# Shaping a minibinder for a glutamate–tRNA ligase

An arginine on one of the target's helices lies near a loop containing two consecutive prolines. Together they mark the site studied here, on glutamate–tRNA ligase from Eggerthellaceae, whose sequence below may represent a single domain.

Target sequence: MFDGPNVTLDEKSVAKVLTKEGARADEVLVAVRAILANESNPWECDPLQDACRALTETLDLKAKFIFQPIRVAVTGSQVSPPLFESIELMDRNDVVARIDYTLKTVFNK

Starting binder, 90 residues: SFLDNYDEDIDFDDDYVDMIIEFIEENRERIGRMSRRYLRLYRRFPLIIRRAIERKEREIKKSDPDYEEFIRNKERLLRAINRALRALSQ

Backbone model:
């Protein structure tokens, strides 16, 4: 689930979380990618989670609509171990690559 | 945060609960093969789901349209959680 830059996207999770009307998951993932790719951000659970949670104000979305797209893009599923504790254990470039793959595959970006 | 975003994000519909149960059951079989880096996170997962159930149980009303679905799925989840917790205590 967490090794390497490749992710297998669960079709039900994609439909329910990423392409669901009103999710704006492409906007969320673009913004999240910018946070996670920024090497000035410490690669640590709490700072990363706080930075992503701040998108609730920026995008006017509830926390669920921020965190569930990240979970699906990074793990392939809407079900995973604690997300940011898992991300902290992953390589930054692998996480960004998984988000890029999801944006391209699901949203043609 | 210890609870991550699960306590705010858990839906108790049939499809999501099916995925959670499958994940719990697969992890019981994989724990001995799992990377030590992630082992603690996988062991905590049943406890996180139990806490999410407890929170929803305090909030839901019998008049809510998803009440019956929640009660049914709570029962299914607790069975899987209890099996997983018993395995961890051995």
């Amino acid at each position: 689930m967490f090794d390497g830059p490749n992710v297998t996207l669960d079709e039900k999770s994609v439909a329910k979380v990423l392409t669901k009307e009103g999710a704006r998951a492409d906007e969320v993932l673009v913004a999240v990618r910018a946070i996670l790719a920024n090497e000035s951000n410490p690669w640590e659970c709490d700072p990363l989670q706080d930075a992503c949670r701040a998108l609730t104000e920026t995008l006017d979305l509830k926390a669920k609509f921020i965190f569930q797209p990240i979970r699906v893009a990074v793990t392939g599923s809407q079900v995973s171990p604690p997300l940011f504790e898992s991300i902290e254990l992953m390589d930054r470039n692998d996480v960004v690559a998984r988000i890029d793959y999801t944006l391209k595959t699901v949203f043609n970006k | 945060s210890f609870l991550d975003n699960y306590d705010e994000d858990i839906d108790f519909d049939d499809d999501y609960v099916d995925m959670i149960i499958e994940f719990i059951e697969e992890n019981r079989e994989r724990i001995g093969r799992m990377s030590r880096r992630y082992l603690r996170l996988y062991r905590r997962f049943p406890l996180i789901i139990r806490r999410a159930i407890e929170r929803k149980e305090r909030e839901i009303k019998k008049s809510d349209p998803d009440y019956e679905e929640f009660i049914r799925n709570k029962e299914r989840l607790l069975r899987a959680i209890n099996r997983a917790l018993r395995a961890l205590s051995q």

The binder meets the site with an N-terminal loop and its first two helices. Each candidate carries swaps made on the baseline, the best design so far, and is compared with it. All structures and outcomes are computed estimates that only experiments could confirm.

## The binder's helices and the target's proline loop

What happens when the binder takes Met19Gln + Glu22Asp? The pair is predicted to be harmless, and the baseline stays. In helix 1, Met19 rests against target Gln78 and Val79, whereas glutamine hydrogen-bonds to Gln78, perhaps an even trade of nonpolar contact for polar. Neither acid at binder position 22 steadily touches the target.

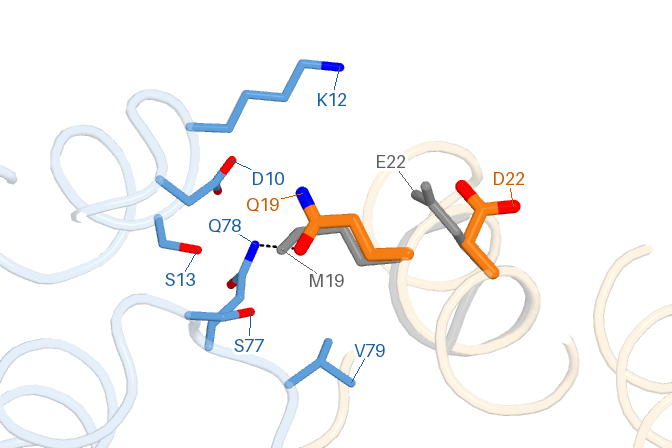
Met19Gln + Glu22Asp near target Gln78 and Val79, with old side chains gray, new ones orange and target residues blue. Only one of the repeated predictions is pictured each time, with dashes for its possible hydrogen bonds; some don't hold up in repeat predictions, and the text doesn't count them.

How does Tyr42Phe + Ile48Val fare in helix 2? The modelled interface holds level, so neither swap is kept. Binder Tyr42 touches target Phe2 and Pro81, and binder Ile48 touches target Pro82, but neither smaller replacement keeps a steady contact. Neighbours may compensate: binder Tyr38 picks up Pro81, and binder Leu41 picks up the target's Phe2.

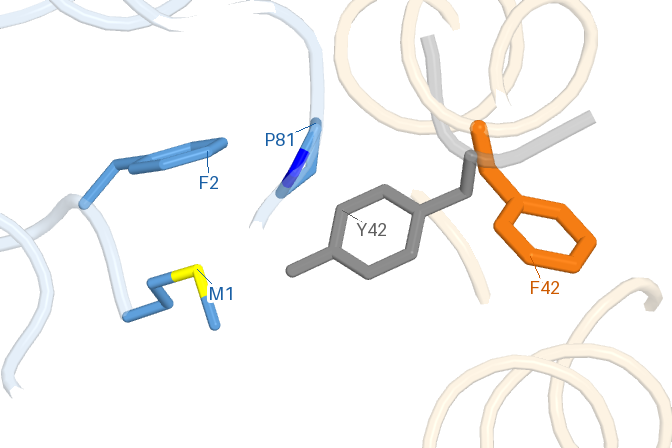
Tyr42Phe beside target Met1, Phe2 and Pro81.

## Around target Arg71 and Glu85

What does Tyr6Met + Asp11Tyr do in the binder's loop? The modelled interface deteriorates. Tyr6 lies against target Arg71 and Ser80 and hydrogen-bonds to the Ser80 backbone, while methionine, with no ring or hydroxyl, only grazes them. Binder position 11 is marginal before and after, so the loss at position 6 is the likelier cause.

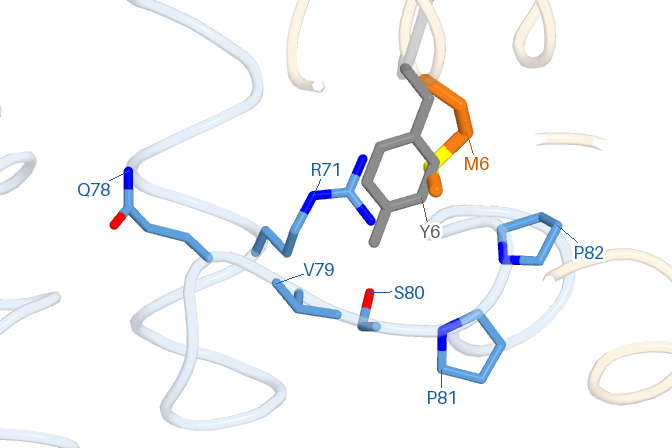
Tyr6Met beside target Arg71, Ser80 and Pro82.

And Tyr6Gly + Leu41Lys? This candidate is predicted to be very harmful, and its placement on the target is too uncertain to read contacts from. Glycine removes the binder's Tyr6 side chain altogether. Lysine brings a charge to where binder Leu41 nestles against target Pro82, Glu85 and Ser86. Either change could be responsible.

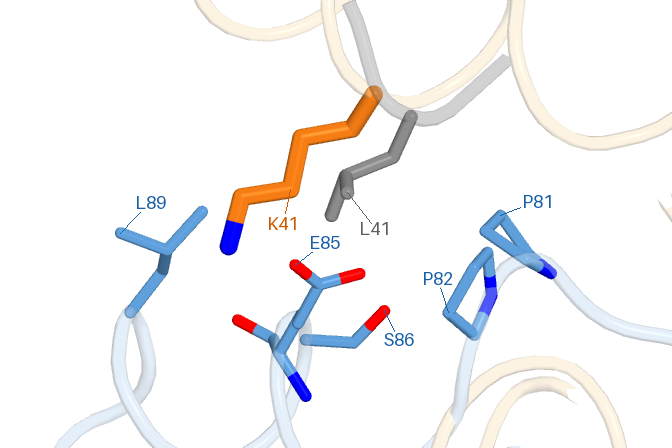
Leu41Lys, laid onto the earlier design's pose, near target Pro82, Glu85 and Ser86.

What follows from Asp15Glu + Leu41Ala? The predicted effect is harmful. Either acid at binder position 15 only brushes target Lys12. Alanine at binder position 41 skims target Pro81, Pro82 and Ser86, without leucine's firm contacts, which suggests that this spot needs some nonpolar bulk.

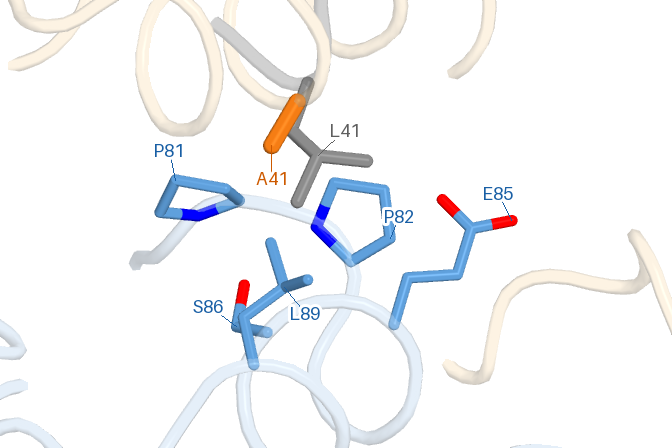
Leu41Ala near target Pro81, Pro82, Glu85 and Ser86.

## The target helix bearing Phe67

Does Asp9Glu + Arg37Gln change anything? The combination is predicted to be harmless and is set aside. Binder Asp9 touches target Lys64, while the longer glutamate engages target Gln68 and forms a salt bridge with target Arg71. Binder Gln37 still touches target Leu89 but lacks arginine's hydrogen bond to its backbone, so gains and losses may cancel.

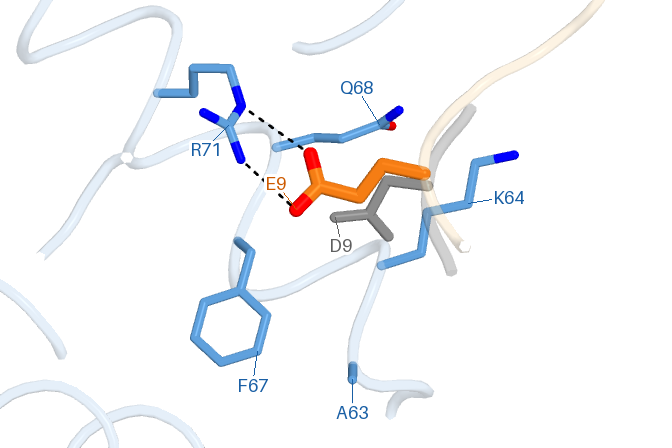
Asp9Glu near target Lys64, Gln68 and Arg71.

What about Asp9Met + Tyr42Phe? The modelled interface improves, and both swaps enter the baseline. Where binder Asp9 meets only Lys64, methionine stretches across target Ala63, Lys64, Phe67 and Gln68. A flexible, nonpolar chain plausibly suits the methyl group, ring and carbon stems there. Binder Asp11 also gains a salt bridge with target Lys16. Binder Phe42 again loses tyrosine's contacts, making Met9 the likelier contributor, though it is not tested alone.

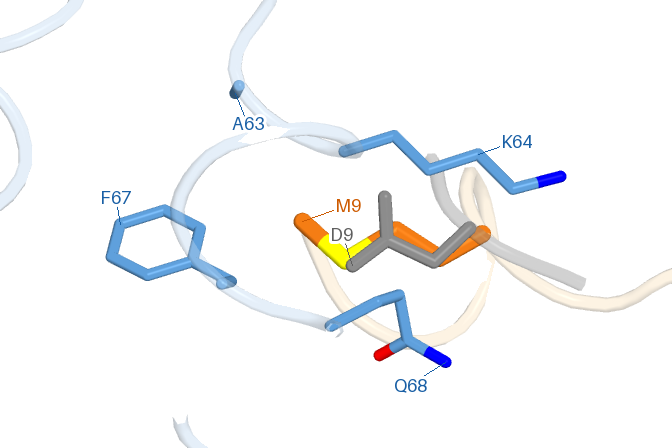
Asp9Met against target Ala63, Lys64, Phe67 and Gln68.

## Along target Gln78 to Pro81

How does the new baseline respond to Met19Ile + Tyr38Phe? Its modelled interface deteriorates sharply. Binder Ile19 keeps methionine's contacts with target Gln78 and Val79. Binder Phe38 stays on the target's Phe2 but trades Pro81 for Ser86 and Leu89, while binder Leu41 leaves that Phe2. These modest shifts do not explain so large a drop.

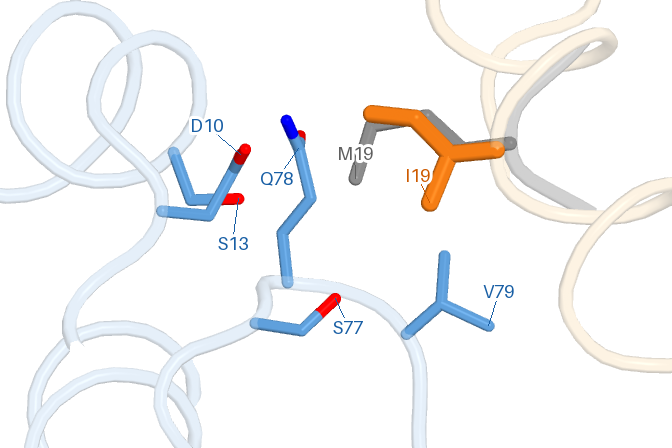
Met19Ile near target Gln78 and Val79.

What is the effect of Tyr16Glu + Phe23Pro? It is predicted to be severely harmful, with no reliable bound arrangement. In the baseline, binder Tyr16 covers target Gln78 and Val79 and hydrogen-bonds to the Gln78 backbone, while binder Phe23 covers target Val79, Ser80 and Pro81. Both rings disappear together, and proline, unable to donate a backbone hydrogen bond, may also distort helix 1.

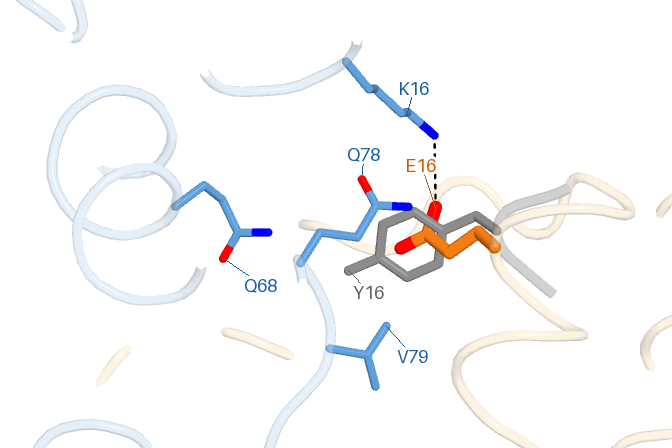
Tyr16Glu near target Lys16, Gln78 and Val79.

Where does Met9Trp + Phe45Ser lead? The modelled interface deteriorates. Tryptophan at binder position 9 keeps target Ala63, Lys64 and Phe67 but misses Gln68. In helix 2, binder Phe45 lies over target Val79 and Ser80, whereas serine only brushes Pro81 and Pro82. Uncovering the valine may be costly, although the two effects cannot be separated.

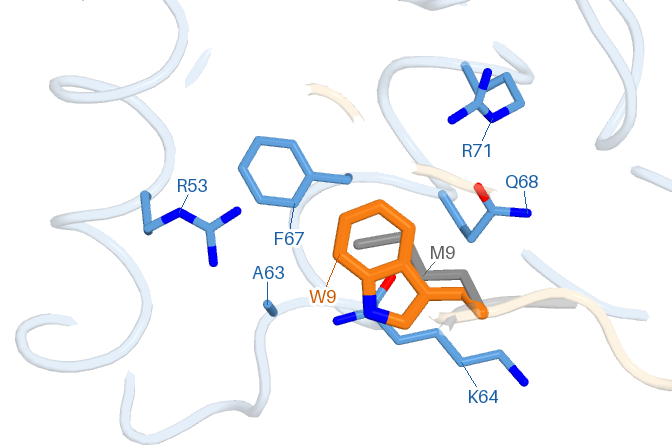
Met9Trp near target Ala63, Lys64, Phe67 and Gln68.

What comes of Leu3Asn + Phe23Ile? Together they are predicted to be harmful. Binder Leu3 touches target Pro82 and Glu85, while Asn3 instead makes a backbone hydrogen bond with target Arg53. Binder Ile23 keeps target Val79 and Pro81 but loses Ser80. A branched chain may cover this stretch less well than a flat ring, but either swap could carry the cost.

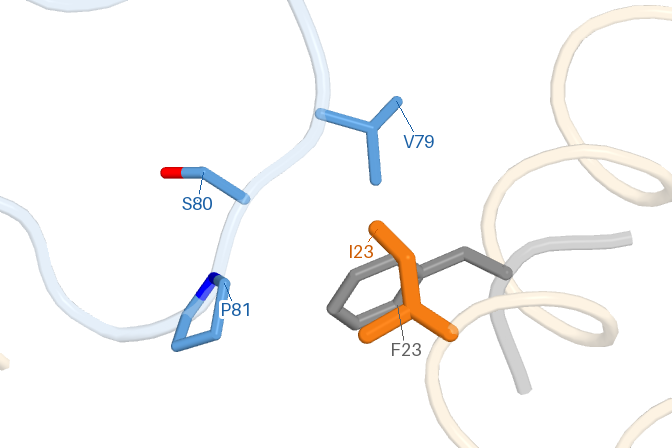
Phe23Ile beside target Val79, Ser80 and Pro81.

## The binder's N-terminal loop and its neighbours

How does Tyr6Asn + Arg44Tyr compare? The modelled interface deteriorates. Binder Asn6 hardly reaches target Arg71 and lacks tyrosine's hydrogen bond to the target's Ser80 backbone. Binder Arg44 touches target Pro82 and pairs with target Glu85, but an uncharged tyrosine cannot form that salt bridge and merely grazes the proline. Both losses may count.

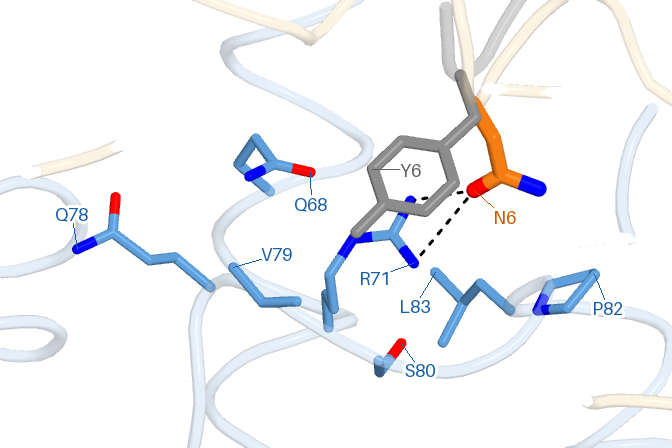
Tyr6Asn near target Arg71, Ser80, Pro82 and Leu83.

What does Leu3Phe + Tyr6Ile bring? The prediction is that it harms the interface. Binder Phe3 has no lasting contact in place of leucine's with target Pro82 and Glu85. Binder Ile6 still leans on target Arg71, but the hydrogen bond to Ser80 is gone. Nonpolar contact with the arginine alone may not replace what tyrosine offers.

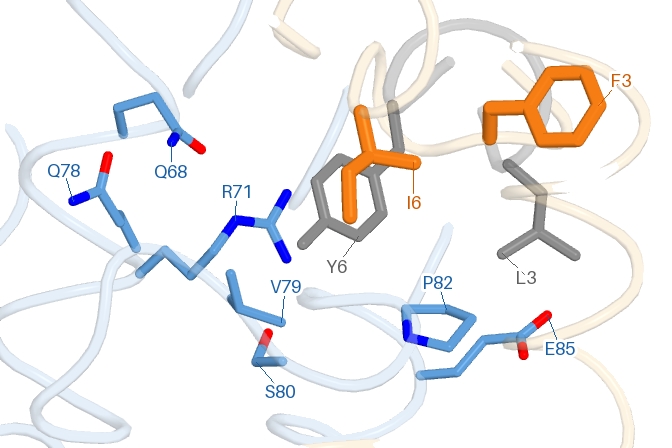
Leu3Phe + Tyr6Ile near target Arg71, Ser80, Pro82 and Glu85.

What happens with Met9Tyr + Ile20Tyr? The modelled interface deteriorates. Binder Tyr9 keeps target Ala63 and Lys64 but loses Phe67 and Gln68, so, like tryptophan, it covers less than methionine. Binder Tyr20 touches target Val79 just as isoleucine does. Binder Asp11 and Asp13 also lose their salt bridges with target Lys16, leaving several possible causes.

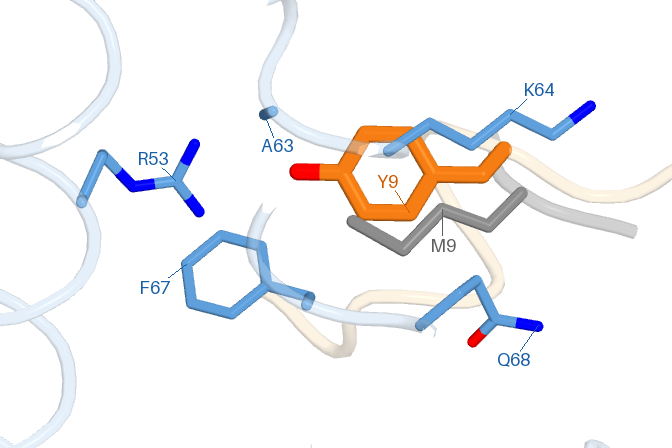
Met9Tyr near target Ala63, Lys64, Phe67 and Gln68.

Does the binder's Phe2Met + Asp15Thr matter? Both together are predicted to be harmless, and the baseline is unchanged. The binder's Phe2 touches target Asp50, a contact methionine drops. Threonine at binder position 15 skims target Lys12 much as aspartate does. Neither original side chain seems essential here.

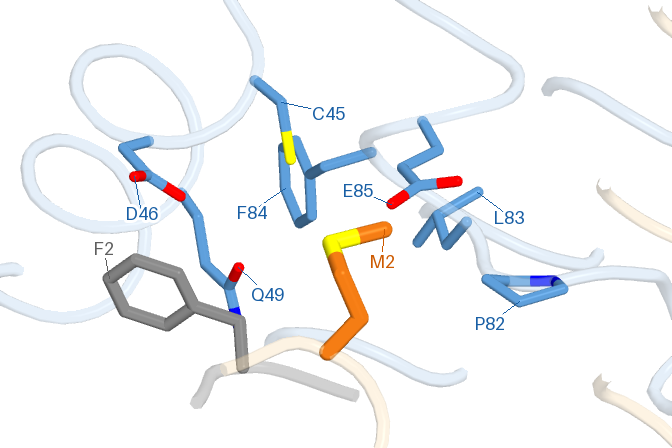
The binder's Phe2Met near target Asp46, Gln49 and Pro82.

And the binder's Phe2Tyr + Tyr6Val? Here the modelled interface deteriorates. Binder Tyr2 loses target Asp50, but the previous candidate tolerates that loss. Suspicion therefore falls on binder Val6, which scarcely meets target Arg71 and makes no hydrogen bond to Ser80. Every candidate so far that replaces Tyr6 is predicted to suffer, though each carries a second swap.

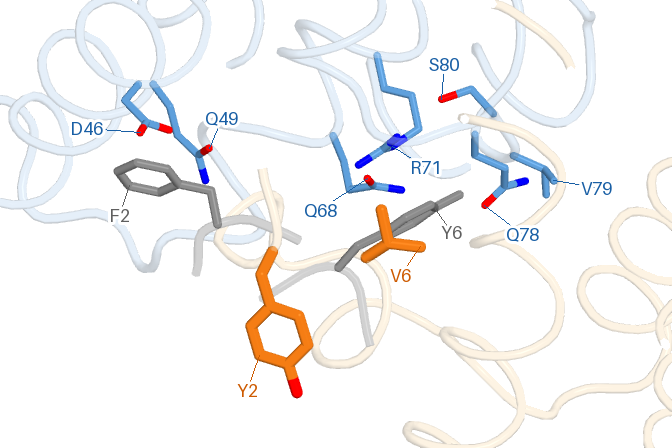
The binder's Phe2Tyr + Tyr6Val near target Asp46, Gln49, Arg71 and Ser80.

## Polar partners at target Gln68, Arg71 and Gln78

What does Met9Glu + Arg37Gln do? It is predicted to be harmless, and neither swap is adopted. Binder Glu9 gives up target Ala63 and Lys64 but keeps Phe67 and Gln68, adding a backbone hydrogen bond with Gln68 and a salt bridge with Arg71. These polar links may offset the lost coverage. Binder Gln37 touches target Leu89 as arginine does.

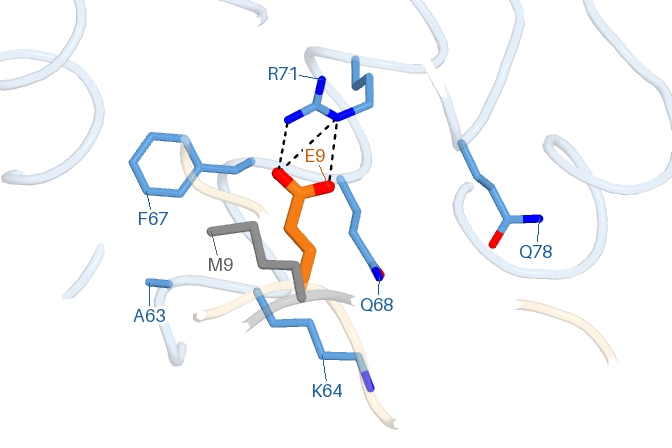
Met9Glu near target Phe67, Gln68 and Arg71.

How about the binder's Met9Glu + Asp64Ser? The modelled interface stays about even, and so the baseline stands. Binder position 64 has no steady target contact with either residue. Glu9 again exchanges methionine's broad coverage for links to target Gln68 and Arg71. Glutamate thus looks workable, though candidates carrying it tie with both the Asp9 and Met9 baselines, which cautions against reading small differences closely.

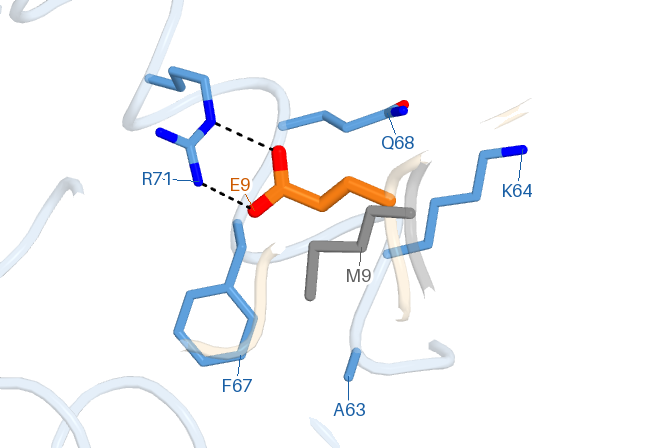
Met9Glu beside target Lys64, Gln68 and Arg71.

What results from Leu3Asn + Tyr16His? The pair is predicted to be helpful and becomes the baseline. Binder Asn3 trades leucine's contacts with target Pro82 and Glu85 for backbone hydrogen bonds with target Gln49 and Arg53. Binder His16 gives up target Val79 and tyrosine's bond to the Gln78 backbone, but still rests on Gln78 and hydrogen-bonds to it. A compact polar ring may suit that glutamine. Neither swap is isolated, and Asn3's earlier pairing with Phe23Ile is predicted to be harmful, so it is no guarantee of gain.

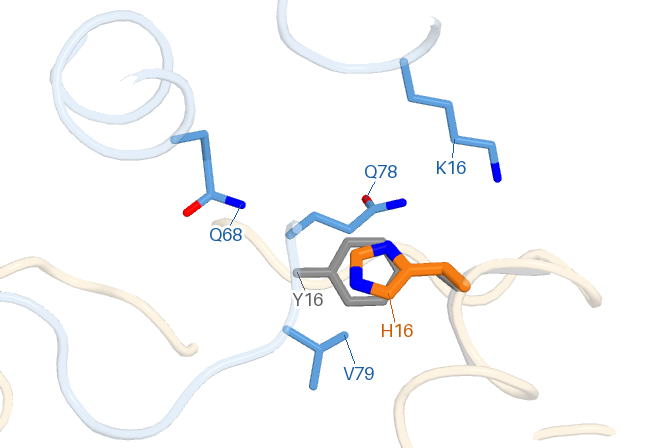
Tyr16His near target Lys16, Gln78 and Val79.

## The whole interface

That last candidate is the best overall. It carries Leu3Asn + Asp9Met + Tyr16His + Tyr42Phe, and its confidently modelled interface improves greatly on the start.

Final binder: SFNDNYDEMIDFDDDHVDMIIEFIEENRERIGRMSRRYLRLFRRFPLIIRRAIERKEREIKKSDPDYEEFIRNKERLLRAINRALRALSQ

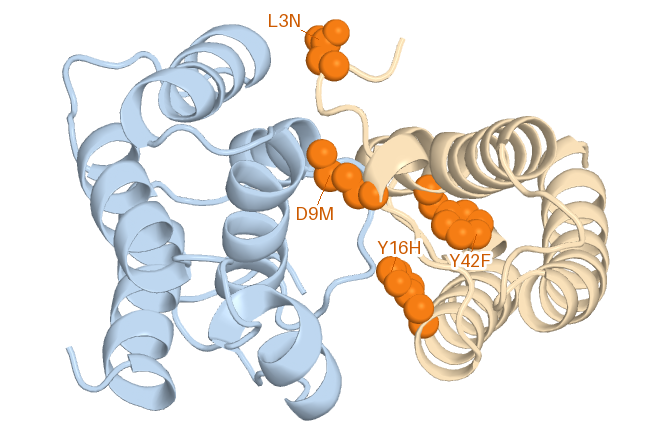
The final complex, with the target pale blue, the binder pale orange and side chains that differ from the start as orange spheres.

## What this target wants from a binder

The predictions favor nonpolar cover for the target's Val79–Pro82 loop and its surroundings. Binder Met19, Ile20, Phe23 and Phe45 gather around Val79, binder Tyr38 meets the target's Phe2 and Pro81, and binder Leu41 lies against target Glu85 and Ser86. At binder position 6 they favor tyrosine, which both leans on target Arg71 and hydrogen-bonds to the loop's backbone.

Binder position 9 appears to suit a long, flexible side chain, either methionine across the Phe67 patch or glutamate reaching Arg71. The best model also has a hydrogen-bonding histidine at position 16 and asparagine at position 3. Complementary charges line the edges, with binder Asp4, Asp13, Asp15 and Arg44 paired respectively with target Arg71, Lys16, Lys12 and Glu85.

Because swaps come in pairs, the warnings are inferences. The predictions argue against replacing binder Tyr6, shrinking or charging Leu41, removing the rings at positions 23 and 45, putting a bulky ring at position 9 or placing proline in helix 1. Even the conservative-looking Met19Ile + Tyr38Phe is best avoided, while binder positions 22, 37, 48 and 64 appear to tolerate the modest changes tried.